Client: What is the target, and where is the site?

Consultant: It is the endoribonuclease MazF1 from Rugosimonospora, possibly just one domain of it. The site spans strands, adjoining loops and a little helix, mixing hydrophobic side chains with arginines.

Client: The target sequence is: MVTGAARRGDAGGGPRSAEVRPISGRRSPHPRRGQVYWLDVPGVGRRPWLIVSADEINRTAELDHVVAVRVSTADRRRHLPTVVALGPGEPLSGSVLAGTVMQVRRDRFVELAGTLSPDVMSSVDIALRETLGLR

The starting nanobody, numbered sequentially rather than by an antibody scheme, is: QVQLVESGGRLVQTGGSLRLSCAASGDTFSLFLVGWFRQAPGKEREFVAAIFWSDDSTYYADSVAGRFTISRDNAKNTVALQMNSLKPEDTAIYYCAAVGLGSTDLRYLYWGQGTQVTVSS

In silico complex, binder last:
């Protein structure tokens, strides 16, 4: 009767991660740190955002928001310590703009684009410390 | 709390050029995205162009791409819309609008009063 939801209609990465499911009636799984999601920005169109909040925050259902940064698909400002270039093998090309820290409502995330590699996320961690003035 | 004030709208001939300006004041360090929208009589408001505050990336509606340029003056917290090769269908009230960093749903919550652009045949 009940089958694993992750196997129906929306295969993912992951572990099972990343893919989404369907469809109506289901509550969204929480986004995870390191995942890139597409969001619709009014007028501009669909743009990618990287989840950077801790997974303890991401799974806390009482919080309507997670913390994310922009991913620019253009190759801009690579010299800044807050910008992390995305190399081959990542789900997107472009750069993570770690200086663009903001809260985003969970219900704004339309579709998972992919998960950044651990190596890139290590560089993102450094760029976030630069953004926030942390040692 | 951000206030936006547009200026520069006027009557111009087809083929002419016009530069609109949007002055932002208040908590402008909290801006995320600034854009221009327009509304012609009897039409829905439509997107024209936008610029991201963080990296100056720009985006344009197809109807204006190549003719309009959005830019930011870093020293003055102003955003400009340079409008070239104007056509009668560009006639509208032009609104400056902004998304702030506190807008967790990425909506344009700050709007100017609008400036009228009229392009005569």
């Amino acid at each position: 009767m009940v089958t694993g939801a992750a196997r129906r209609g929306d295969a993912g990465g992951g572990p099972r991660s990343a893919e989404v499911r369907p469809i109506s009636g289901r509550r969204s799984p929480h986004p995870r740190r390191g995942q890139v999601y597409w969001l619709d920005v009014p007028g501009v169109g669909r743009r990618p955002w990287l989840i950077v909040s801790a997974d303890e925050i991401n799974r806390t259902a009482e919080l309507d928001h997670v913390v994310a940064v922009r991913v620019s698909t253009a190759d801009r400002r690579r010299h800044l310590p807050t910008v992390v270039a995305l190399g081959p093998g990542e789900p997107l090309s472009g750069s993570v703009l770690a200086g663009t820290v903001m809260q985003v409502r969970r219900d704004r995330f339309v579709e998972l684009a992919g998960t950044l590699s651990p190596d890139v996320m290590s560089s993102v961690d450094i760029a976030l410390r630069e953004t926030l003035g942390l040692r | 709390q951000v206030q936006l004030v547009e200026s520069g709208g006027r009557l111009v001939q087809t083929g002419g050029s016009l530069r609109l300006s949007c002055a932002a004041s208040g908590d402008t360090f909290s801006l995320f995205l600034v854009g221009w929208f327009r509304q012609a009589p009897g039409k829905e408001r439509e997107f024209v162009a936008a610029i991201f505050w963080s990296d100056d990336s720009t985006y344009y509606a197809d109807s204006v791409a190549g003719r309009f340029t959005i830019s930011r003056d870093n020293a003055k917290n102003t955003v400009a819309l340079q409008m070239n090769s104007l056509k009668p269908e560009d006639t509208a009230i032009y609104y400056c609008a902004a998304v702030g960093l506190g807008s967790t749903d990425l909506r344009y919550l700050y709007w100017g009063q609008g400036t009228q652009v009229t392009v005569s045949s």

Consultant: All structures and binding effects here are computed, not measured.

Client: Good or bad for binding: Val99→Ile/Leu109→Gly, in CDR3?

Consultant: Good, by prediction, so this becomes the current lead. Neither original residue makes steady contact. Ile99 just brushes target Val41, Gly109 has no lasting partner, and binder Asp55 gains a hydrogen bond to target Ser72. Neither edit can be credited separately.

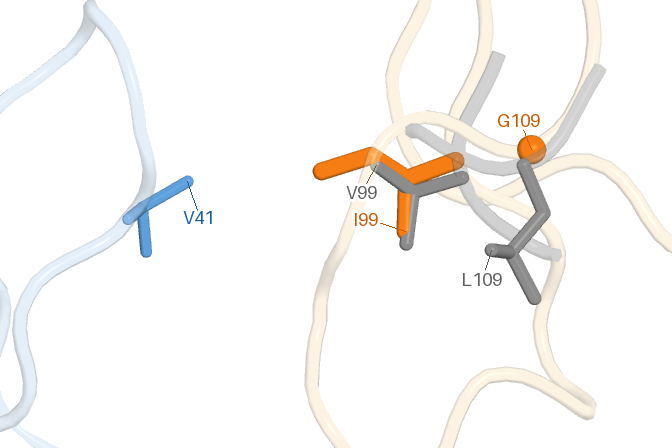
Val99→Ile/Leu109→Gly near target Val41, with old side chains gray, new ones orange and target residues blue. Dashes in these pictures mark polar contacts in a single prediction; the text goes by what most predictions agree on, which may be fewer bonds.

Client: Does the CDR3 variant Leu106→Val hold the target more tightly?

Consultant: Seemingly not; its predicted grip loosens greatly. Leu106 nestles against target Leu39, Trp49 and Arg108, whereas the variant cannot be placed reliably. Valine may be too short to fill that patch.

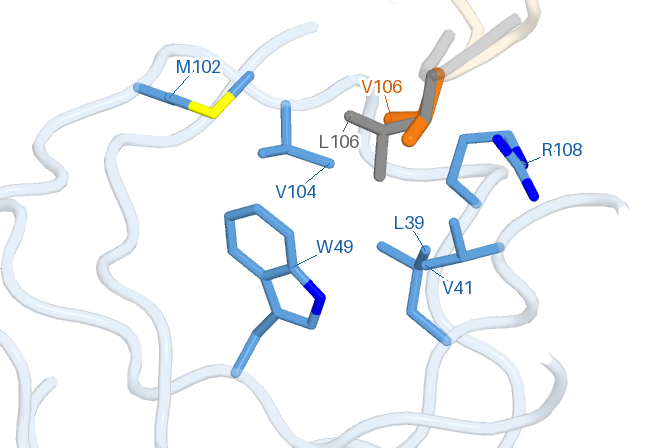
Leu106→Val, overlaid on the earlier pose, with target Leu39, Trp49 and Arg108.

Client: In the model, does Tyr59→His/Asp105→Tyr tighten or loosen the complex?

Consultant: It loosens it greatly. In CDR2, His59 keeps tyrosine's contact with target Val44 but hydrogen-bonds to Arg47 instead of packing there. Tyr105 adds packing on target Arg105, yet the binder shifts and its Thr104 loses a backbone hydrogen bond to that arginine. Removing an acid near arginines may hurt.

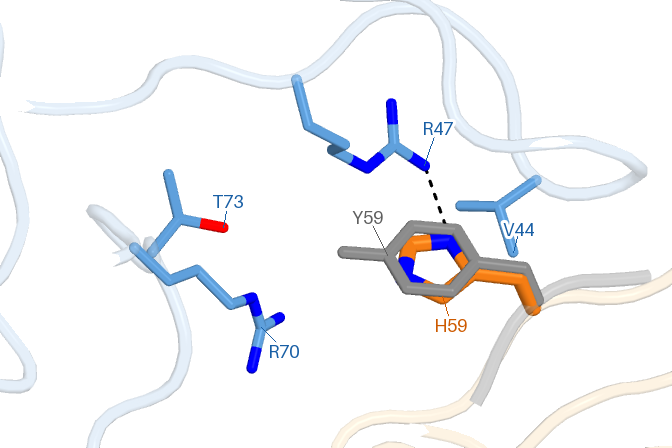
Tyr59→His beside target Val44 and Arg47.

Client: How should Thr104→Ile, in CDR3, rank against the current lead?

Consultant: Level with it, by prediction. Isoleucine gives up threonine's hydrogen bond and packing with target His65, but keeps the Gln103 contact and adds packing on Arg105. The backbone bond to Arg105 survives, so the hydroxyl looks dispensable.

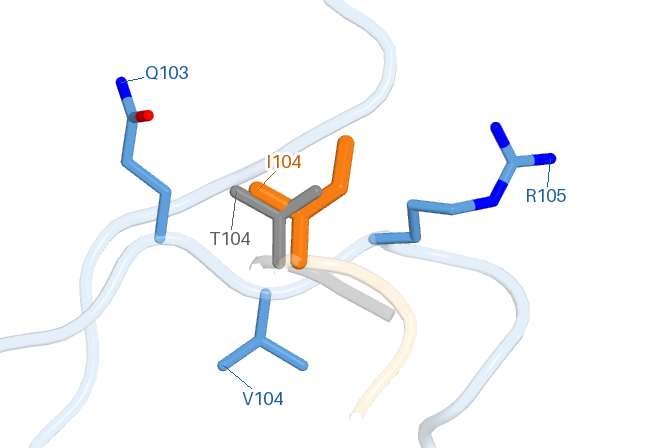
Thr104→Ile beside target Gln103, Val104 and Arg105.

Client: Good or bad for binding: Phe32→Ile/Tyr59→Glu?

Consultant: Very bad, the model says. In CDR1, Phe32 touches target Trp49, Arg70 and Met102; isoleucine retains only Met102. Glu59 forms a salt bridge with target Arg47, but the binder moves. The new charge pair apparently cannot offset the losses.

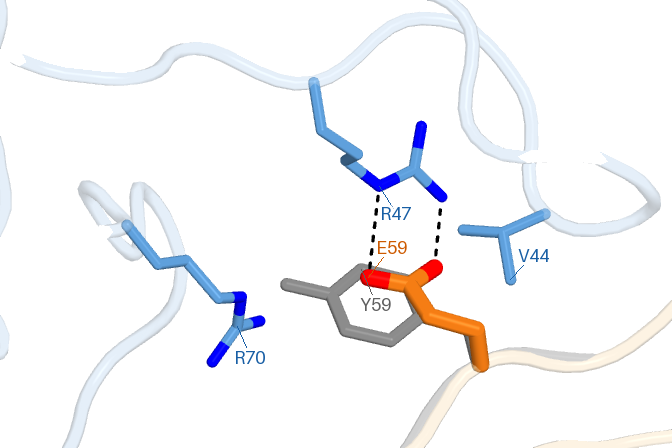
Tyr59→Glu beside target Val44, Arg47 and Arg70.

Client: Does the CDR1 variant Leu33→Pro hold on more tightly?

Consultant: Seemingly not; its modelled grip loosens. Leucine rests on target Val44, while proline only grazes Val41. Proline's shorter reach or backbone constraint could be responsible.

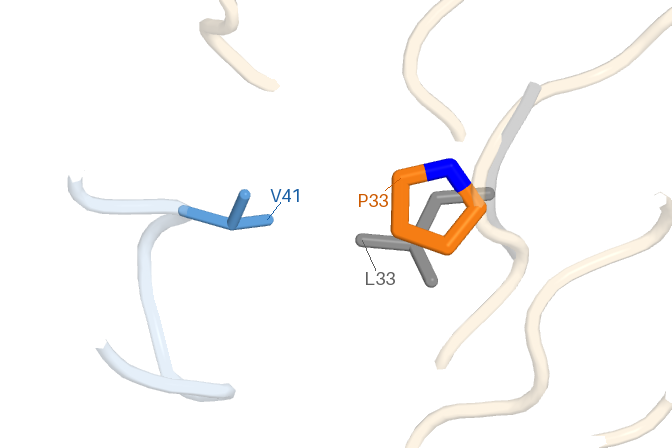
Leu33→Pro near target Val41.

Client: Does Phe32→Leu tighten or loosen the modelled complex?

Consultant: It tightens it, giving a new current lead. Leucine keeps target Trp49 and Met102, exchanging Arg70 for Thr100. CDR3 contacts rearrange too, with binder Gly102 gaining a backbone hydrogen bond to target Val101. Leucine branches farther out than isoleucine, perhaps explaining why it still reaches Trp49.

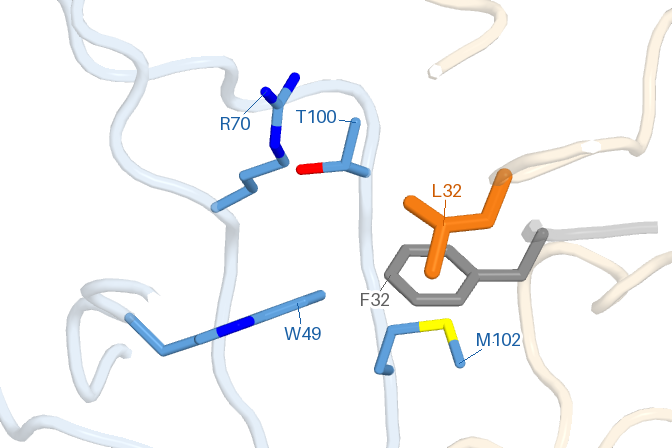
Phe32→Leu among target Trp49, Arg70, Thr100 and Met102.

Client: Where should Phe52→Glu/Thr104→Leu rank against the current lead?

Consultant: Far below it in predicted binding. In CDR2, Glu52 replaces the ring's packing on target Arg70 with a salt bridge, and binder Ser57 loses its hydrogen bond to that arginine. Leu104 leaves target His65, scarcely reaching Gln103 and Val104. Either edit could be responsible.

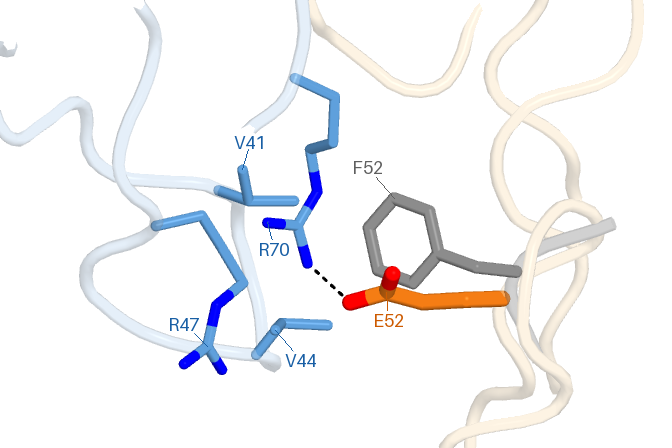
Phe52→Glu near target Val44 and Arg70.

Client: Good or bad for binding: Leu33→Pro/Phe52→Tyr?

Consultant: Very bad, by prediction. Position 33 only grazes target Val41 either way, and Tyr52 keeps Arg70 while adding Val44. However, binder Ser57 and Gly102 lose their hydrogen bonds. Proline's earlier result makes it a suspect, without clearing tyrosine.

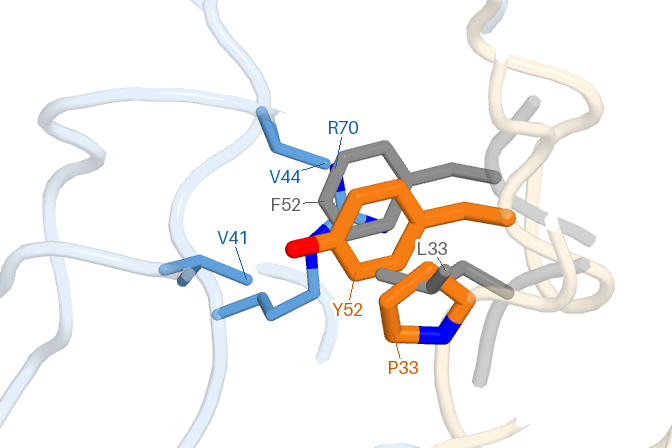
Leu33→Pro/Phe52→Tyr near target Val41, Val44 and Arg70.

Client: Does the Phe52→Trp/Thr104→Val variant hold on more tightly?

Consultant: Seemingly not; its computed grip weakens. Val104 touches target His65 as threonine does. Trp52 spreads beyond Arg70 onto target Val41 and Trp49, but binder Leu32 loses Trp49. The larger ring may crowd its neighbour out.

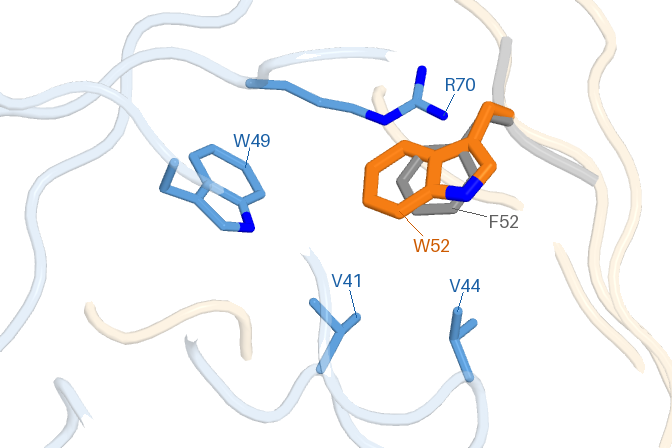
Phe52→Trp among target Val41, Trp49 and Arg70.

Client: In the model, does Leu101→Ile/Ser103→Arg, in CDR3, tighten or loosen the complex?

Consultant: Neither; it is essentially unchanged. Position 101 switches from target Thr100 to Met102, plausibly an even trade. Arg103, like serine, hardly meets the target, so its charge may matter little.

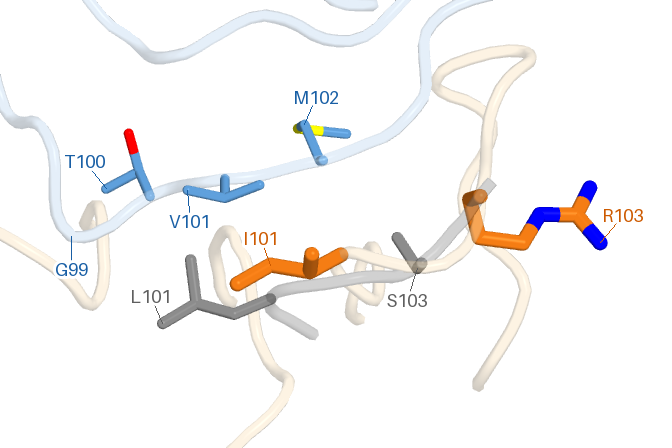
Leu101→Ile/Ser103→Arg near target Thr100 and Met102.

Client: How should Gly102→Asp/Ser103→Asp rank against the current lead?

Consultant: About level, by prediction. Asp102 loses glycine's backbone bond to target Val101, and Asp103 only skims Met102. The binder shifts and its Thr104 regains the backbone bond to target Arg105, perhaps compensating. Neither acid finds a charged partner.

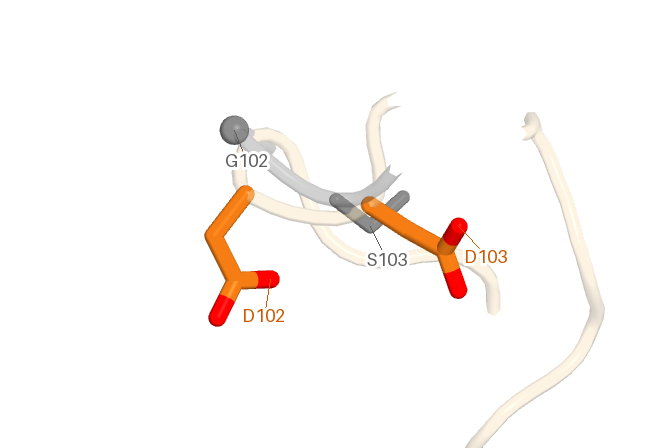
Gly102→Asp/Ser103→Asp, with no target residue near enough to draw.

Client: Good or bad for binding: Tyr59→Ser/Tyr108→Phe?

Consultant: Very bad, in the model. Ser59 hydrogen-bonds to the backbone of target Val44 but loses tyrosine's packing and hydrogen bond with Arg47. In CDR3, Phe108 still lies against target Pro42 but lacks the hydroxyl that bonds to its backbone. Both losses may contribute.

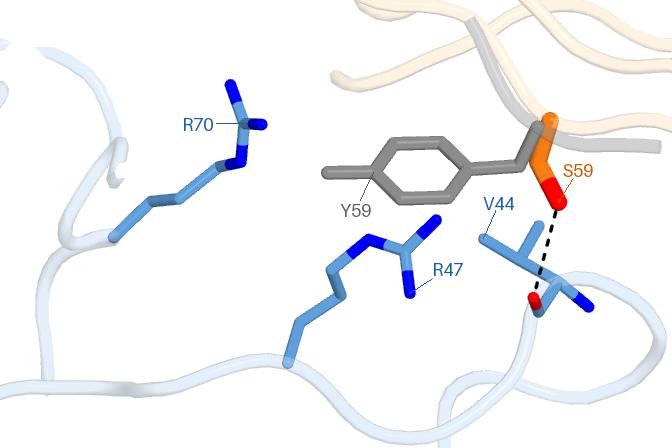
Tyr59→Ser near target Val44 and Arg47.

Client: Does the Ser54→Asp/Asp105→Glu variant hold on more tightly?

Consultant: Seemingly yes, by prediction, and it becomes the current lead. In CDR2, Asp54 turns serine's hydrogen bond with target Arg70 into a salt bridge, contacts Leu97 and hydrogen-bonds to Thr100, while its backbone switches from Arg77 to Arg78. Glu105 sheds several hydrogen bonds but stays against target Arg105 and Arg108. Asp54 looks the likelier contributor, though it is not tested alone.

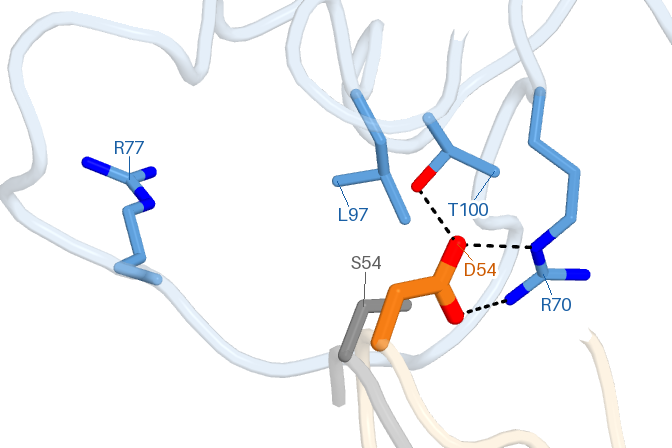
Ser54→Asp among target Arg70, Arg77, Leu97 and Thr100.

Client: Does Tyr59→His alone tighten or loosen the modelled complex?

Consultant: Neither. Histidine loses the hydrogen bond to target Arg47 but still packs on it and Val44, so a ring may suffice. That casts suspicion on Asp105→Tyr in the earlier pair, although the background differs.

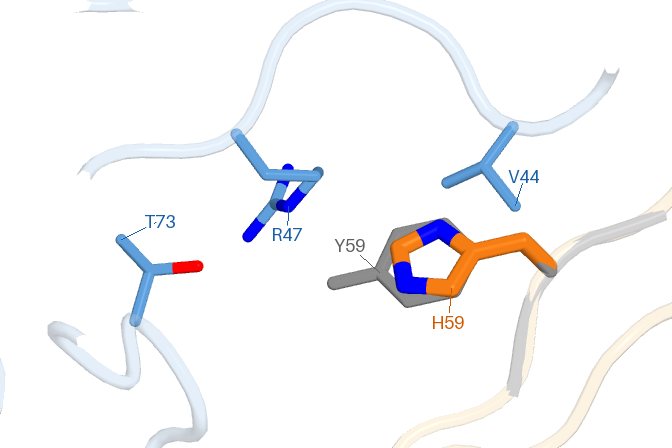
Tyr59→His beside target Val44, Arg47 and Thr73.

Client: Where should Gly100→Thr, in CDR3, rank against the current lead?

Consultant: Level in predicted binding. Both residues only brush target Met102, suggesting room for a small side chain. Binder Leu32 loses target Trp49 without evident cost, so that contact alone cannot explain the earlier results.

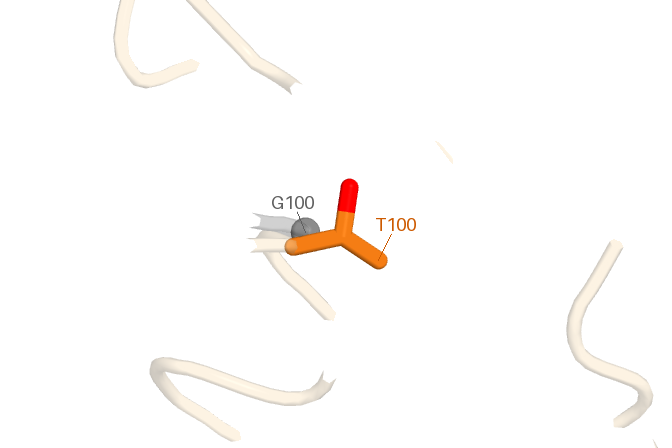
Gly100→Thr, with no target residue near enough to draw.

Client: Which design is best overall?

Consultant: The one carrying Phe32→Leu/Ser54→Asp/Val99→Ile/Asp105→Glu/Leu109→Gly. It is predicted to bind far better than the start, with a confidently modelled interface.

Its sequence is: QVQLVESGGRLVQTGGSLRLSCAASGDTFSLLLVGWFRQAPGKEREFVAAIFWDDDSTYYADSVAGRFTISRDNAKNTVALQMNSLKPEDTAIYYCAAIGLGSTELRYGYWGQGTQVTVSS

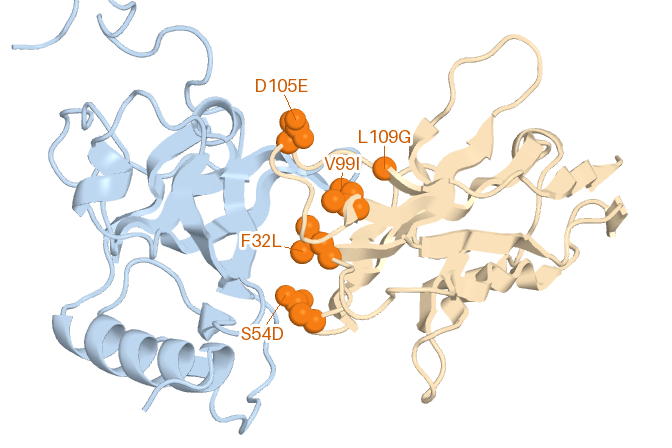
The final complex, with the target pale blue, the binder pale orange and edited side chains as orange spheres.

Client: What does this target want from a binder?

Consultant: The predictions favor leucines at binder positions 32 and 106, covering target Trp49 and Met102, with Leu106 also reaching Leu39. Around target Arg70 they favor binder Phe52 and the acidic Asp54 and Asp55. They suggest keeping a ring at binder position 59 against target Val44 and Arg47, an acid at 105 near target Arg105 and Arg108, and binder Tyr108 against target Pro42.

Binder positions 100 to 104 tolerate several edits. The predictions argue against shortening binder Leu106 or placing proline at 33 and, less certainly because those edits come in pairs, against replacing Phe52 or giving up the ring at 59, even for a salt bridge.